Target, acyl carrier protein from Cyclobacterium xiamenense (possibly one domain of it): MGLQRQPMESKFIAIIGYVLELEEQTLELSDRFDAFPEWDSMAQLTLMSELKEKFAFAIEASELRSVETLGELYRRIQAETPKY
Starting nanobody (VHH), numbered sequentially along the chain: QVQLQESGGGLVQAGGSLRLSCAVSGSIFRILITDWYRQAPGKQRELVASLSSSGSTNYADSVKGRFTITRDNAKNTVYLQMNSLKPEDTAVYYCHAFVIEYSGGRSLYDYWGQGTQVTVSS

Predicted structure:
Amino acid sequence: MGLQRQPMESKFIAIIGYVLELEEQTLELSDRFDAFPEWDSMAQLTLMSELKEKFAFAIEASELRSVETLGELYRRIQAETPKY
Amino acid sequence: QVQLQESGGGLVQAGGSLRLSCAVSGSIFRILITDWYRQAPGKQRELVASLSSSGSTNYADSVKGRFTITRDNAKNTVYLQMNSLKPEDTAVYYCHAFVIEYSGGRSLYDYWGQGTQVTVSS
């Protein structure tokens, strides 16, 4: 689908695709993290680092593992990065 | 190891057109997102247009219908076609790229150009 994405969402999805080594057009905010076999502890640590660097968003590994969908994480980033 | 070089800025009369180019060069594995930002004197830098690797675009409300972002993948060059220019479009325009590069394996970085001035006279 050629739906428009917000620039912050596009950057978030690009980061997820980079971490999981998946193409961003295969990713939707409704996707669950646990549906990706690539979602292992290494991917989680990489994602934590990228979110801190790219969005100034800090999250602990245990908290990250409790997030169910990509969209849930994205909305947390939006809420804690008011001017991004 | 990645460089962005803008070109195509200049002075143009209101109602006119310009096409900005941003050449991306260096140790590029994949360009994920390319953007154009602008900054007018005394104002904050604002996003003008964005293009993802999937072809999704996004435009600031103030430029919708007038500006078009495109990319030539063979040349790793992104373009901003600016039509029906207004004095309010006067700014330094910066390209930005979100890139996977070959540095020490594959690494994800943001890169910015140095900017190109666009001046629209009334």

Each change in binding was predicted rather than measured, and the structures were computed as well.

The first variant, N58Q+S107D, changed two binder loops at once. In the starting design, which served as the first reference, N58 in CDR2 hydrogen-bonded to the backbone of target R5 and packed against target P7, while S107 in CDR3 only grazed target Y18. The pair of mutations was predicted to be damaging, and the starting design remained the reference. Neither Q58 nor D107 could be placed reliably in the model. D107 added a negative charge near a target surface rich in glutamates, which may have counted against it, but the two effects were not separated.

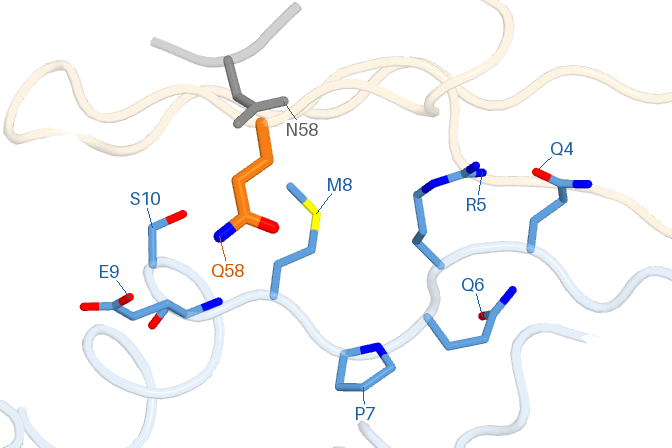
Close-up of N58Q, with the old side chain in gray, the new one in orange and target residues including R5 and P7 in blue. The close-ups each come from a single predicted structure, whose polar contacts are dashed; the discussion ignores those that don't recur across predictions.

S53G removed a side chain from CDR2. The binder's S53 had hydrogen-bonded to target E24 through its backbone and through a second hydrogen bond. The mutation was predicted to be neutral, and the reference was unchanged. G53 kept the backbone hydrogen bond to E24, which probably softened the loss of the serine hydroxyl. The hydrogen bond from the binder's N58 to the backbone of R5 also disappeared from the model, without an evident penalty.

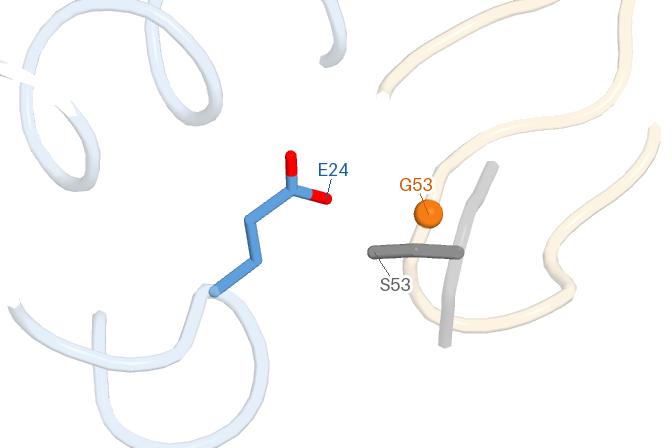
Close-up of S53G beside target residue E24.

S56T, also in CDR2, altered a binder residue that had no steady contact with the target. It was predicted to be harmless and was not carried forward. T56 made no steady contact either, so the extra methyl group appears to have had little to act on.

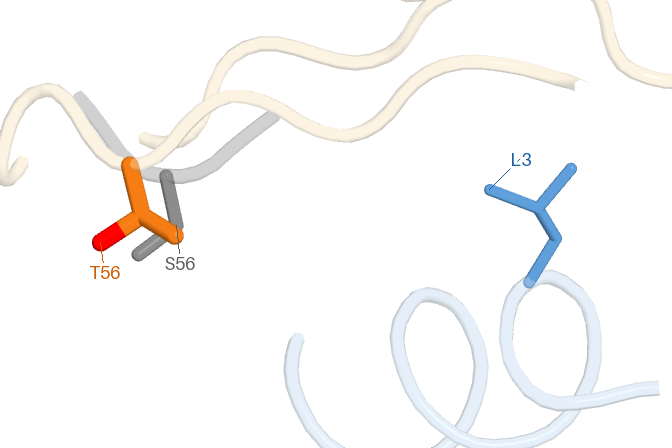
Close-up of S56T, with target residue L3 drawn nearby.

D110W replaced a small acidic residue in CDR3 with a large aromatic one. The binder's D110 had formed a salt bridge with target K11. This mutation was expected to hurt binding, and D110 stayed in the reference. The model gave W110 no dependable position. Tryptophan carries no negative charge to pair with K11, a plausible reason for the decline.

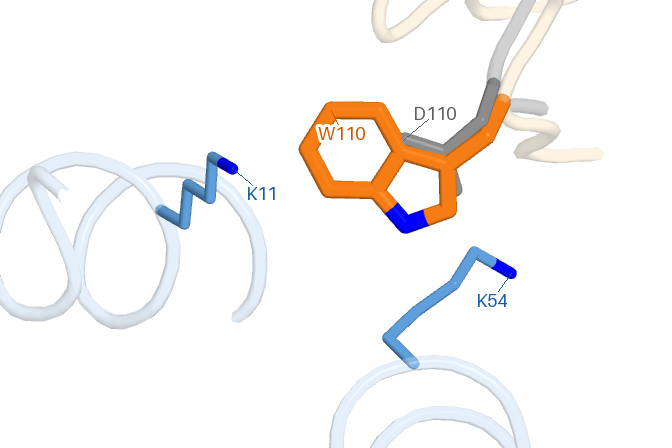
Close-up of D110W, with target residues K11 and K54.

F98L exchanged one hydrophobic CDR3 residue for a smaller one. In the reference, the binder's F98 packed against target K11, A14, I15 and K54. The variant was predicted to be tolerated, with no clear gain or loss, so F98 was kept for the time being. L98 touched K11, A14 and K54 only lightly. Its retained hydrophobic character may have offset the thinner contact.

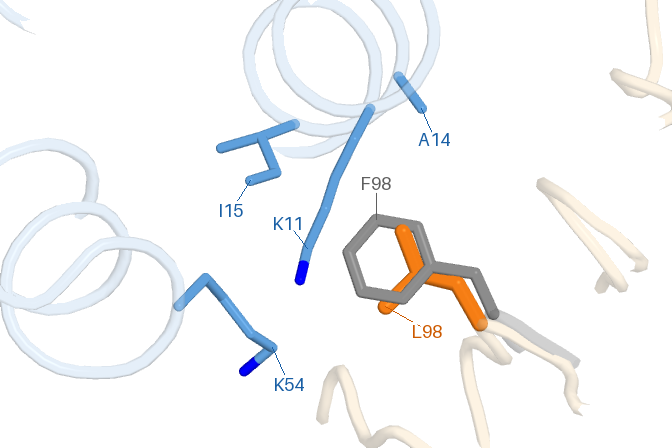
Close-up of F98L, with target residues K11, A14, I15 and K54.

F98K put a positive charge at the same binder position, in place of the phenylalanine that packed against K11, A14, I15 and K54 of the target. It was predicted to be deleterious, and the reference still carried F98. No reliable placement was found for K98. Repulsion from the target's own lysines, K11 and K54, together with the loss of a hydrophobic side chain, is a likely explanation.

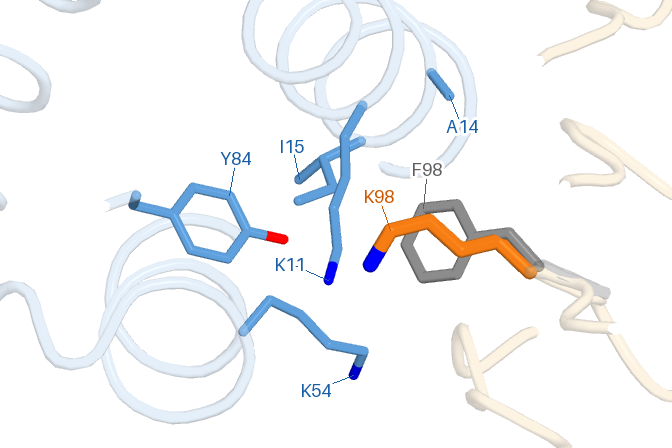
Close-up of F98K laid onto the earlier design's pose, with target residues K11, A14, I15, K54 and Y84.

F98V tested a still smaller hydrophobic residue at that CDR3 site, again replacing the phenylalanine and its packing on K11, A14, I15 and K54. The prediction was unfavorable, and the reference did not change. V98 was not positioned with confidence. Valine is shorter than leucine as well as phenylalanine, so it may simply have offered too little hydrophobic surface here.

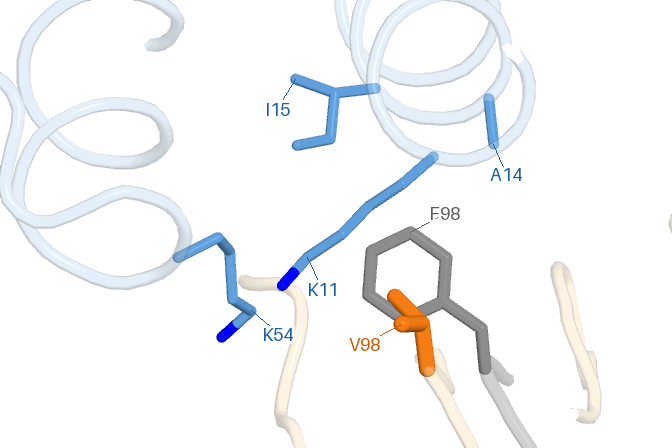
Close-up of F98V, with target residues K11, A14, I15 and K54.

L108N introduced a polar amide further along CDR3. The binder's L108 had packed against target I15, Y18 and K54, and its backbone had hydrogen-bonded to K54. This variant was predicted to be damaging, leaving L108 in place. The modelled position of N108 was unreliable. Asparagine is a poor substitute for leucine against I15 and Y18, and that loss of hydrophobicity probably mattered.

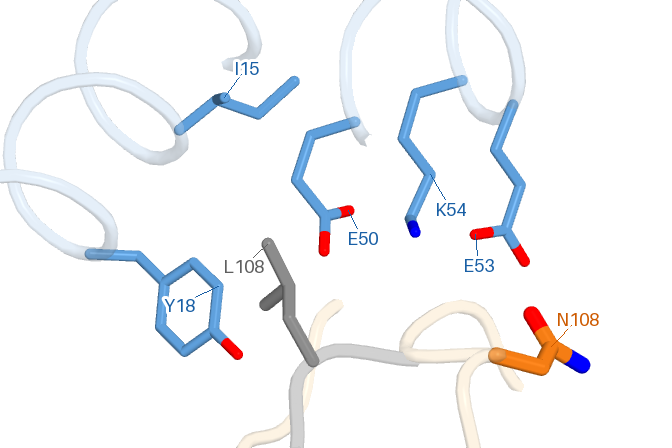
Close-up of L108N laid onto the earlier design's pose, with target residues I15, Y18, E50, E53 and K54.

S52T added a methyl group in CDR2, at a binder residue with no steady target contact in the reference. It was predicted to be beneficial, and the variant carrying T52 became the new reference. T52 lightly touched target S10 and E24. The slightly larger side chain may have helped by reaching these residues, although such faint contacts explain the gain only in part.

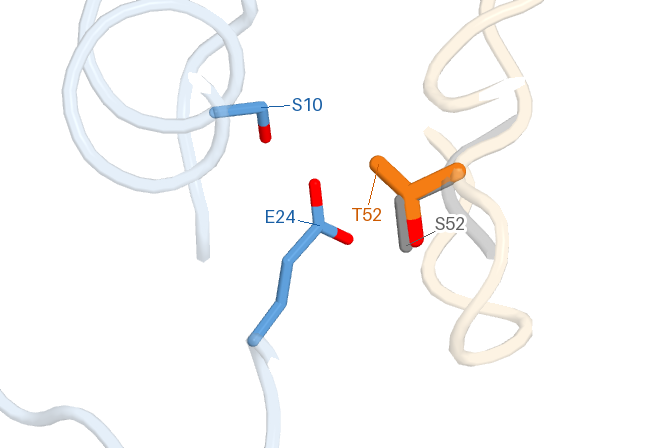
Close-up of S52T, with target residues S10 and E24.

S53R+F98L combined a new charge in CDR2 with the CDR3 substitution already seen on its own. In the reference, the binder's S53 hydrogen-bonded to target E24, and F98 packed against K11, A14, I15 and K54. Together the mutations were predicted to be advantageous, and both were carried forward into a new reference. R53 formed a salt bridge with target E23, while L98 made only light contact with K11, A14 and K54. Hydrogen bonds to E24 also appeared from the binder's T52 and S54, the latter partly through its backbone. Since F98L alone had been neutral in the earlier background, the pairing of R53 with an acidic residue is the likelier source of the gain, but S53R was not tested by itself.

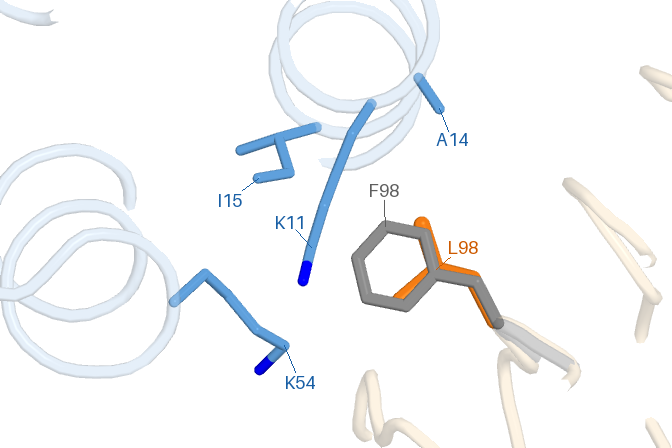
Close-up of the F98L mutation from this pair, with target residues K11, A14, I15 and K54.

L98T replaced the newly adopted CDR3 leucine, which touched target K11, A14 and K54 lightly, with a small polar residue. The variant was predicted to be severely damaging, and L98 was retained. T98 had no trustworthy position in the model. The faint contacts of L98 do not by themselves account for so large a drop, though the loss of hydrophobicity is consistent with it.

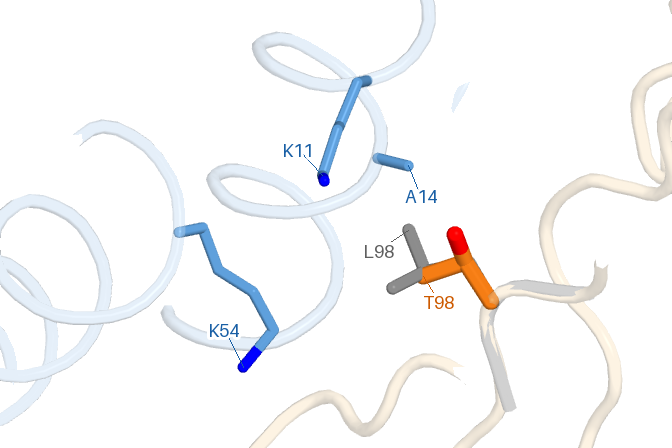
Close-up of L98T laid onto the earlier design's pose, with target residues K11, A14 and K54.

L108Y placed an aromatic ring where the binder's L108 packed against I15, Y18, E50 and K54 of the target and made its backbone hydrogen bond to K54. It was expected to hurt binding greatly, so the reference kept leucine. Y108 could not be located confidently. Tyrosine is both bulkier and more polar than leucine, and a site occupied by leucine may have had no room for it.

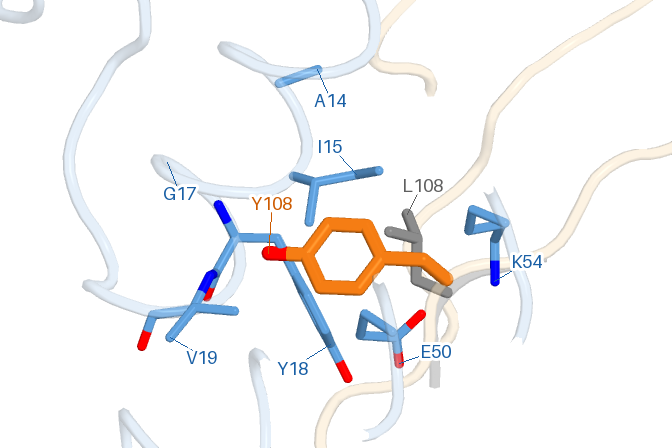
Close-up of L108Y laid onto the earlier design's pose, with target residues A14, I15, G17, Y18, V19, E50 and K54.

L32N moved attention to CDR1, where the binder's L32 packed against target A14. The mutation was predicted to be strongly deleterious and was not adopted. The model did not settle on a position for N32. Trading a hydrophobic side chain for a polar amide opposite an alanine probably removed favorable packing.

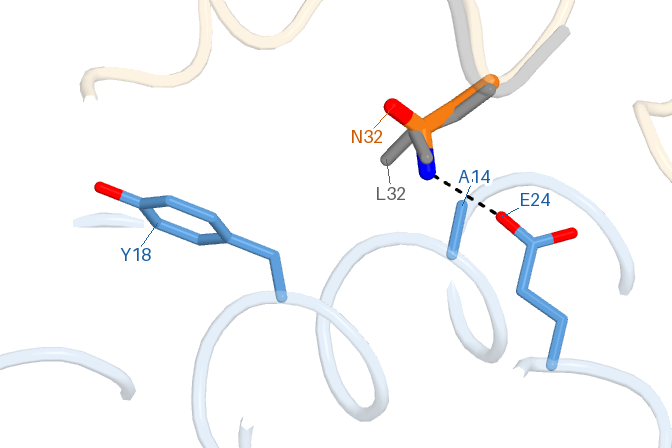
Close-up of L32N, with target residues A14, Y18 and E24.

L32Y+I33L changed two neighboring CDR1 residues. In the reference, the binder's L32 packed against A14, and I33 against S10, K11 and A14, all on the target. The double mutation was predicted to be very harmful, and both original residues stayed. Neither Y32 nor L33 was placed reliably. Leucine closely resembles isoleucine in size and polarity, so the larger, more polar tyrosine is the easier suspect, but the variant does not show which change was responsible.

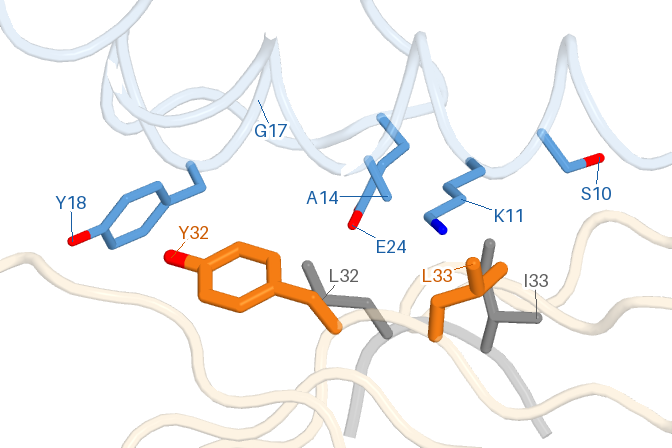
Close-up of L32Y and I33L, with target residues S10, K11, A14, G17, Y18 and E24.

N58Y returned to CDR2, where the binder's N58 hydrogen-bonded to the backbone of R5 and packed against P7. This mutation was predicted to be helpful, and Y58 entered the reference. The new side chain still packed against P7 but no longer bonded to R5. The salt bridge between the binder's D110 and target K11 was lost as well. The gain therefore came despite two missing polar contacts, perhaps because an aromatic ring offers proline a broader surface than asparagine does.

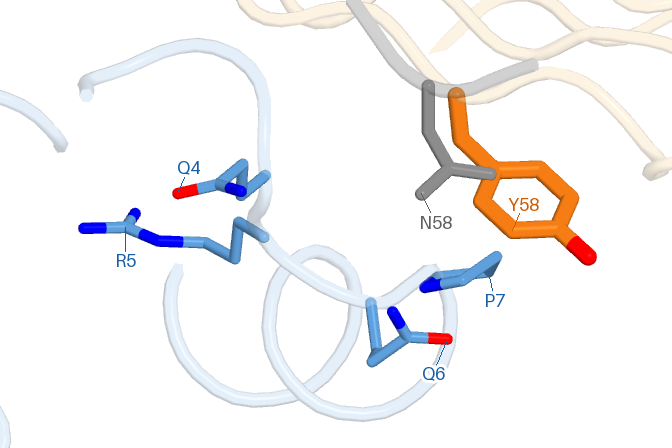
Close-up of N58Y, with target residues Q4, R5, Q6 and P7.

Y109E put a negative charge in CDR3 at a binder position that made no steady contact with the target. It was predicted to be neutral, and Y109 was kept. E109 lay close to target E53, a pairing of like charges that would normally be unfavorable. In the same model, the binder's L108 packed against I15, a contact absent from the reference, which may have balanced the cost.

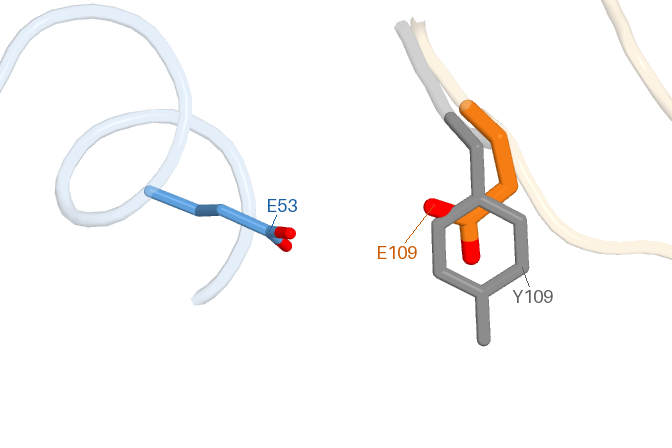
Close-up of Y109E, with target residue E53.

I33T+S56Y joined a CDR1 mutation to one in CDR2. The binder's I33 packed against S10, K11 and A14 of the target, whereas S56 had no steady contact. The combination was expected to hurt, and neither mutation was carried forward. T33 touched only A14, and lightly. Y56, by contrast, packed against target L3, Q4 and R5 and hydrogen-bonded to R5, while the binder's T57 gained backbone-to-backbone hydrogen bonds with L3 and R5. The hydrogen bond from T52 to E24 was lost. Weaker hydrophobic packing by T33 is a reasonable explanation, since Y56 added contacts, but the two mutations were not tested apart.

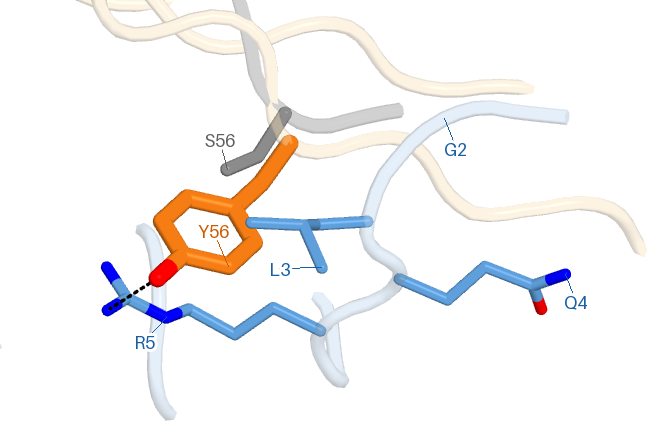
Close-up of S56Y, with target residues G2, L3, Q4 and R5.

S107T enlarged a CDR3 residue that only skimmed target Y18. The change was predicted to be tolerated, and S107 remained in the reference. T107 met Y18 just as lightly. One added methyl group, with no change in charge, evidently altered little in the model.

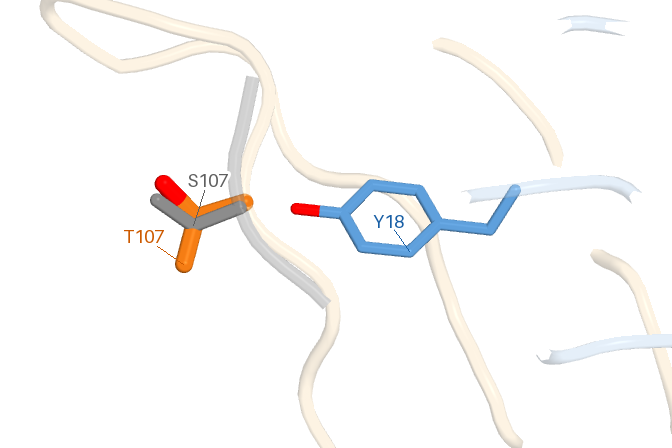
Close-up of S107T, with target residue Y18.

E101D shortened an acidic CDR3 side chain that had no steady contact with the target. It was predicted to be advantageous and became part of the reference. D101 did not touch the target either. Elsewhere in CDR3, however, the binder's R106 gained a hydrogen bond to the backbone of Y18 and packed against Y18 and E21. These contacts may underlie the improvement, but the model does not show how the change at position 101 would have produced them.

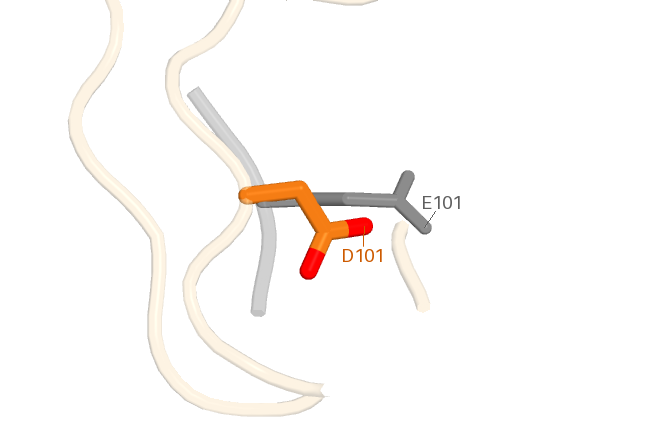
Close-up of E101D, with no target residue close enough to be drawn.

The best design overall was this E101D variant, which combined S52T, S53R, N58Y, F98L and E101D. It was predicted to bind far better than the starting nanobody, and its modelled interface was confident.

Final nanobody: QVQLQESGGGLVQAGGSLRLSCAVSGSIFRILITDWYRQAPGKQRELVASLTRSGSTYYADSVKGRFTITRDNAKNTVYLQMNSLKPEDTAVYYCHALVIDYSGGRSLYDYWGQGTQVTVSS

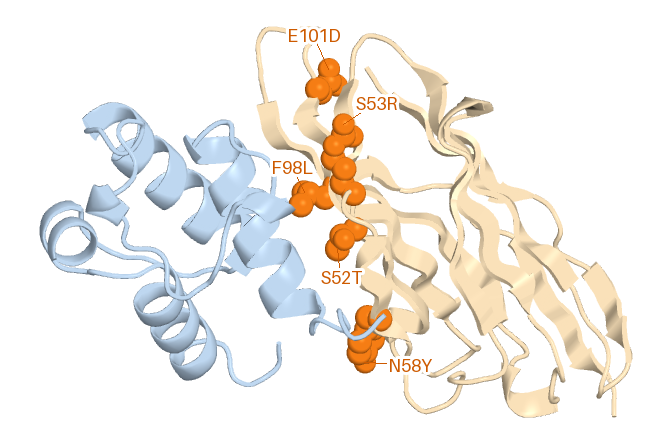
The whole final complex, with the target in pale blue, the binder in pale orange and the side chains that differ from the start as orange spheres.

Taken together, the predictions favored a binder that sets hydrophobic side chains against the target's A14, I15 and Y18 and places positive charge opposite its glutamates. L108 was the clearest hydrophobic anchor: both asparagine and tyrosine were predicted to be harmful there. L32 also appeared to need its hydrophobic character, as asparagine was strongly disfavored; tyrosine failed only alongside I33L. I33 probably belongs to the same group, but it was never changed alone. At position 98, leucine matched phenylalanine, whereas valine, lysine and threonine were all unfavorable, so a fairly large, uncharged hydrophobic residue is the safer choice near K11 and K54.

In CDR2, the predictions favored T52 near E24 and tyrosine at position 58 against P7. Arginine at position 53 suited E23, although its benefit was seen only together with F98L; glycine there was merely tolerated. The final model also paired the binder's R30 with E23, and R106 with Y18 and E21.

Polar replacements at the hydrophobic anchors are best avoided, as is a lysine facing the target's lysines. Tryptophan at position 110 was unfavorable, yet the D110 salt bridge with K11 was not indispensable, because N58Y improved the prediction without it. New contacts were no guarantee either: Y56 gained several in a variant that was worse overall. Positions 56, 107 and 109 each tolerated a single mutation, and E101D showed that a residue away from the target can still matter to the prediction.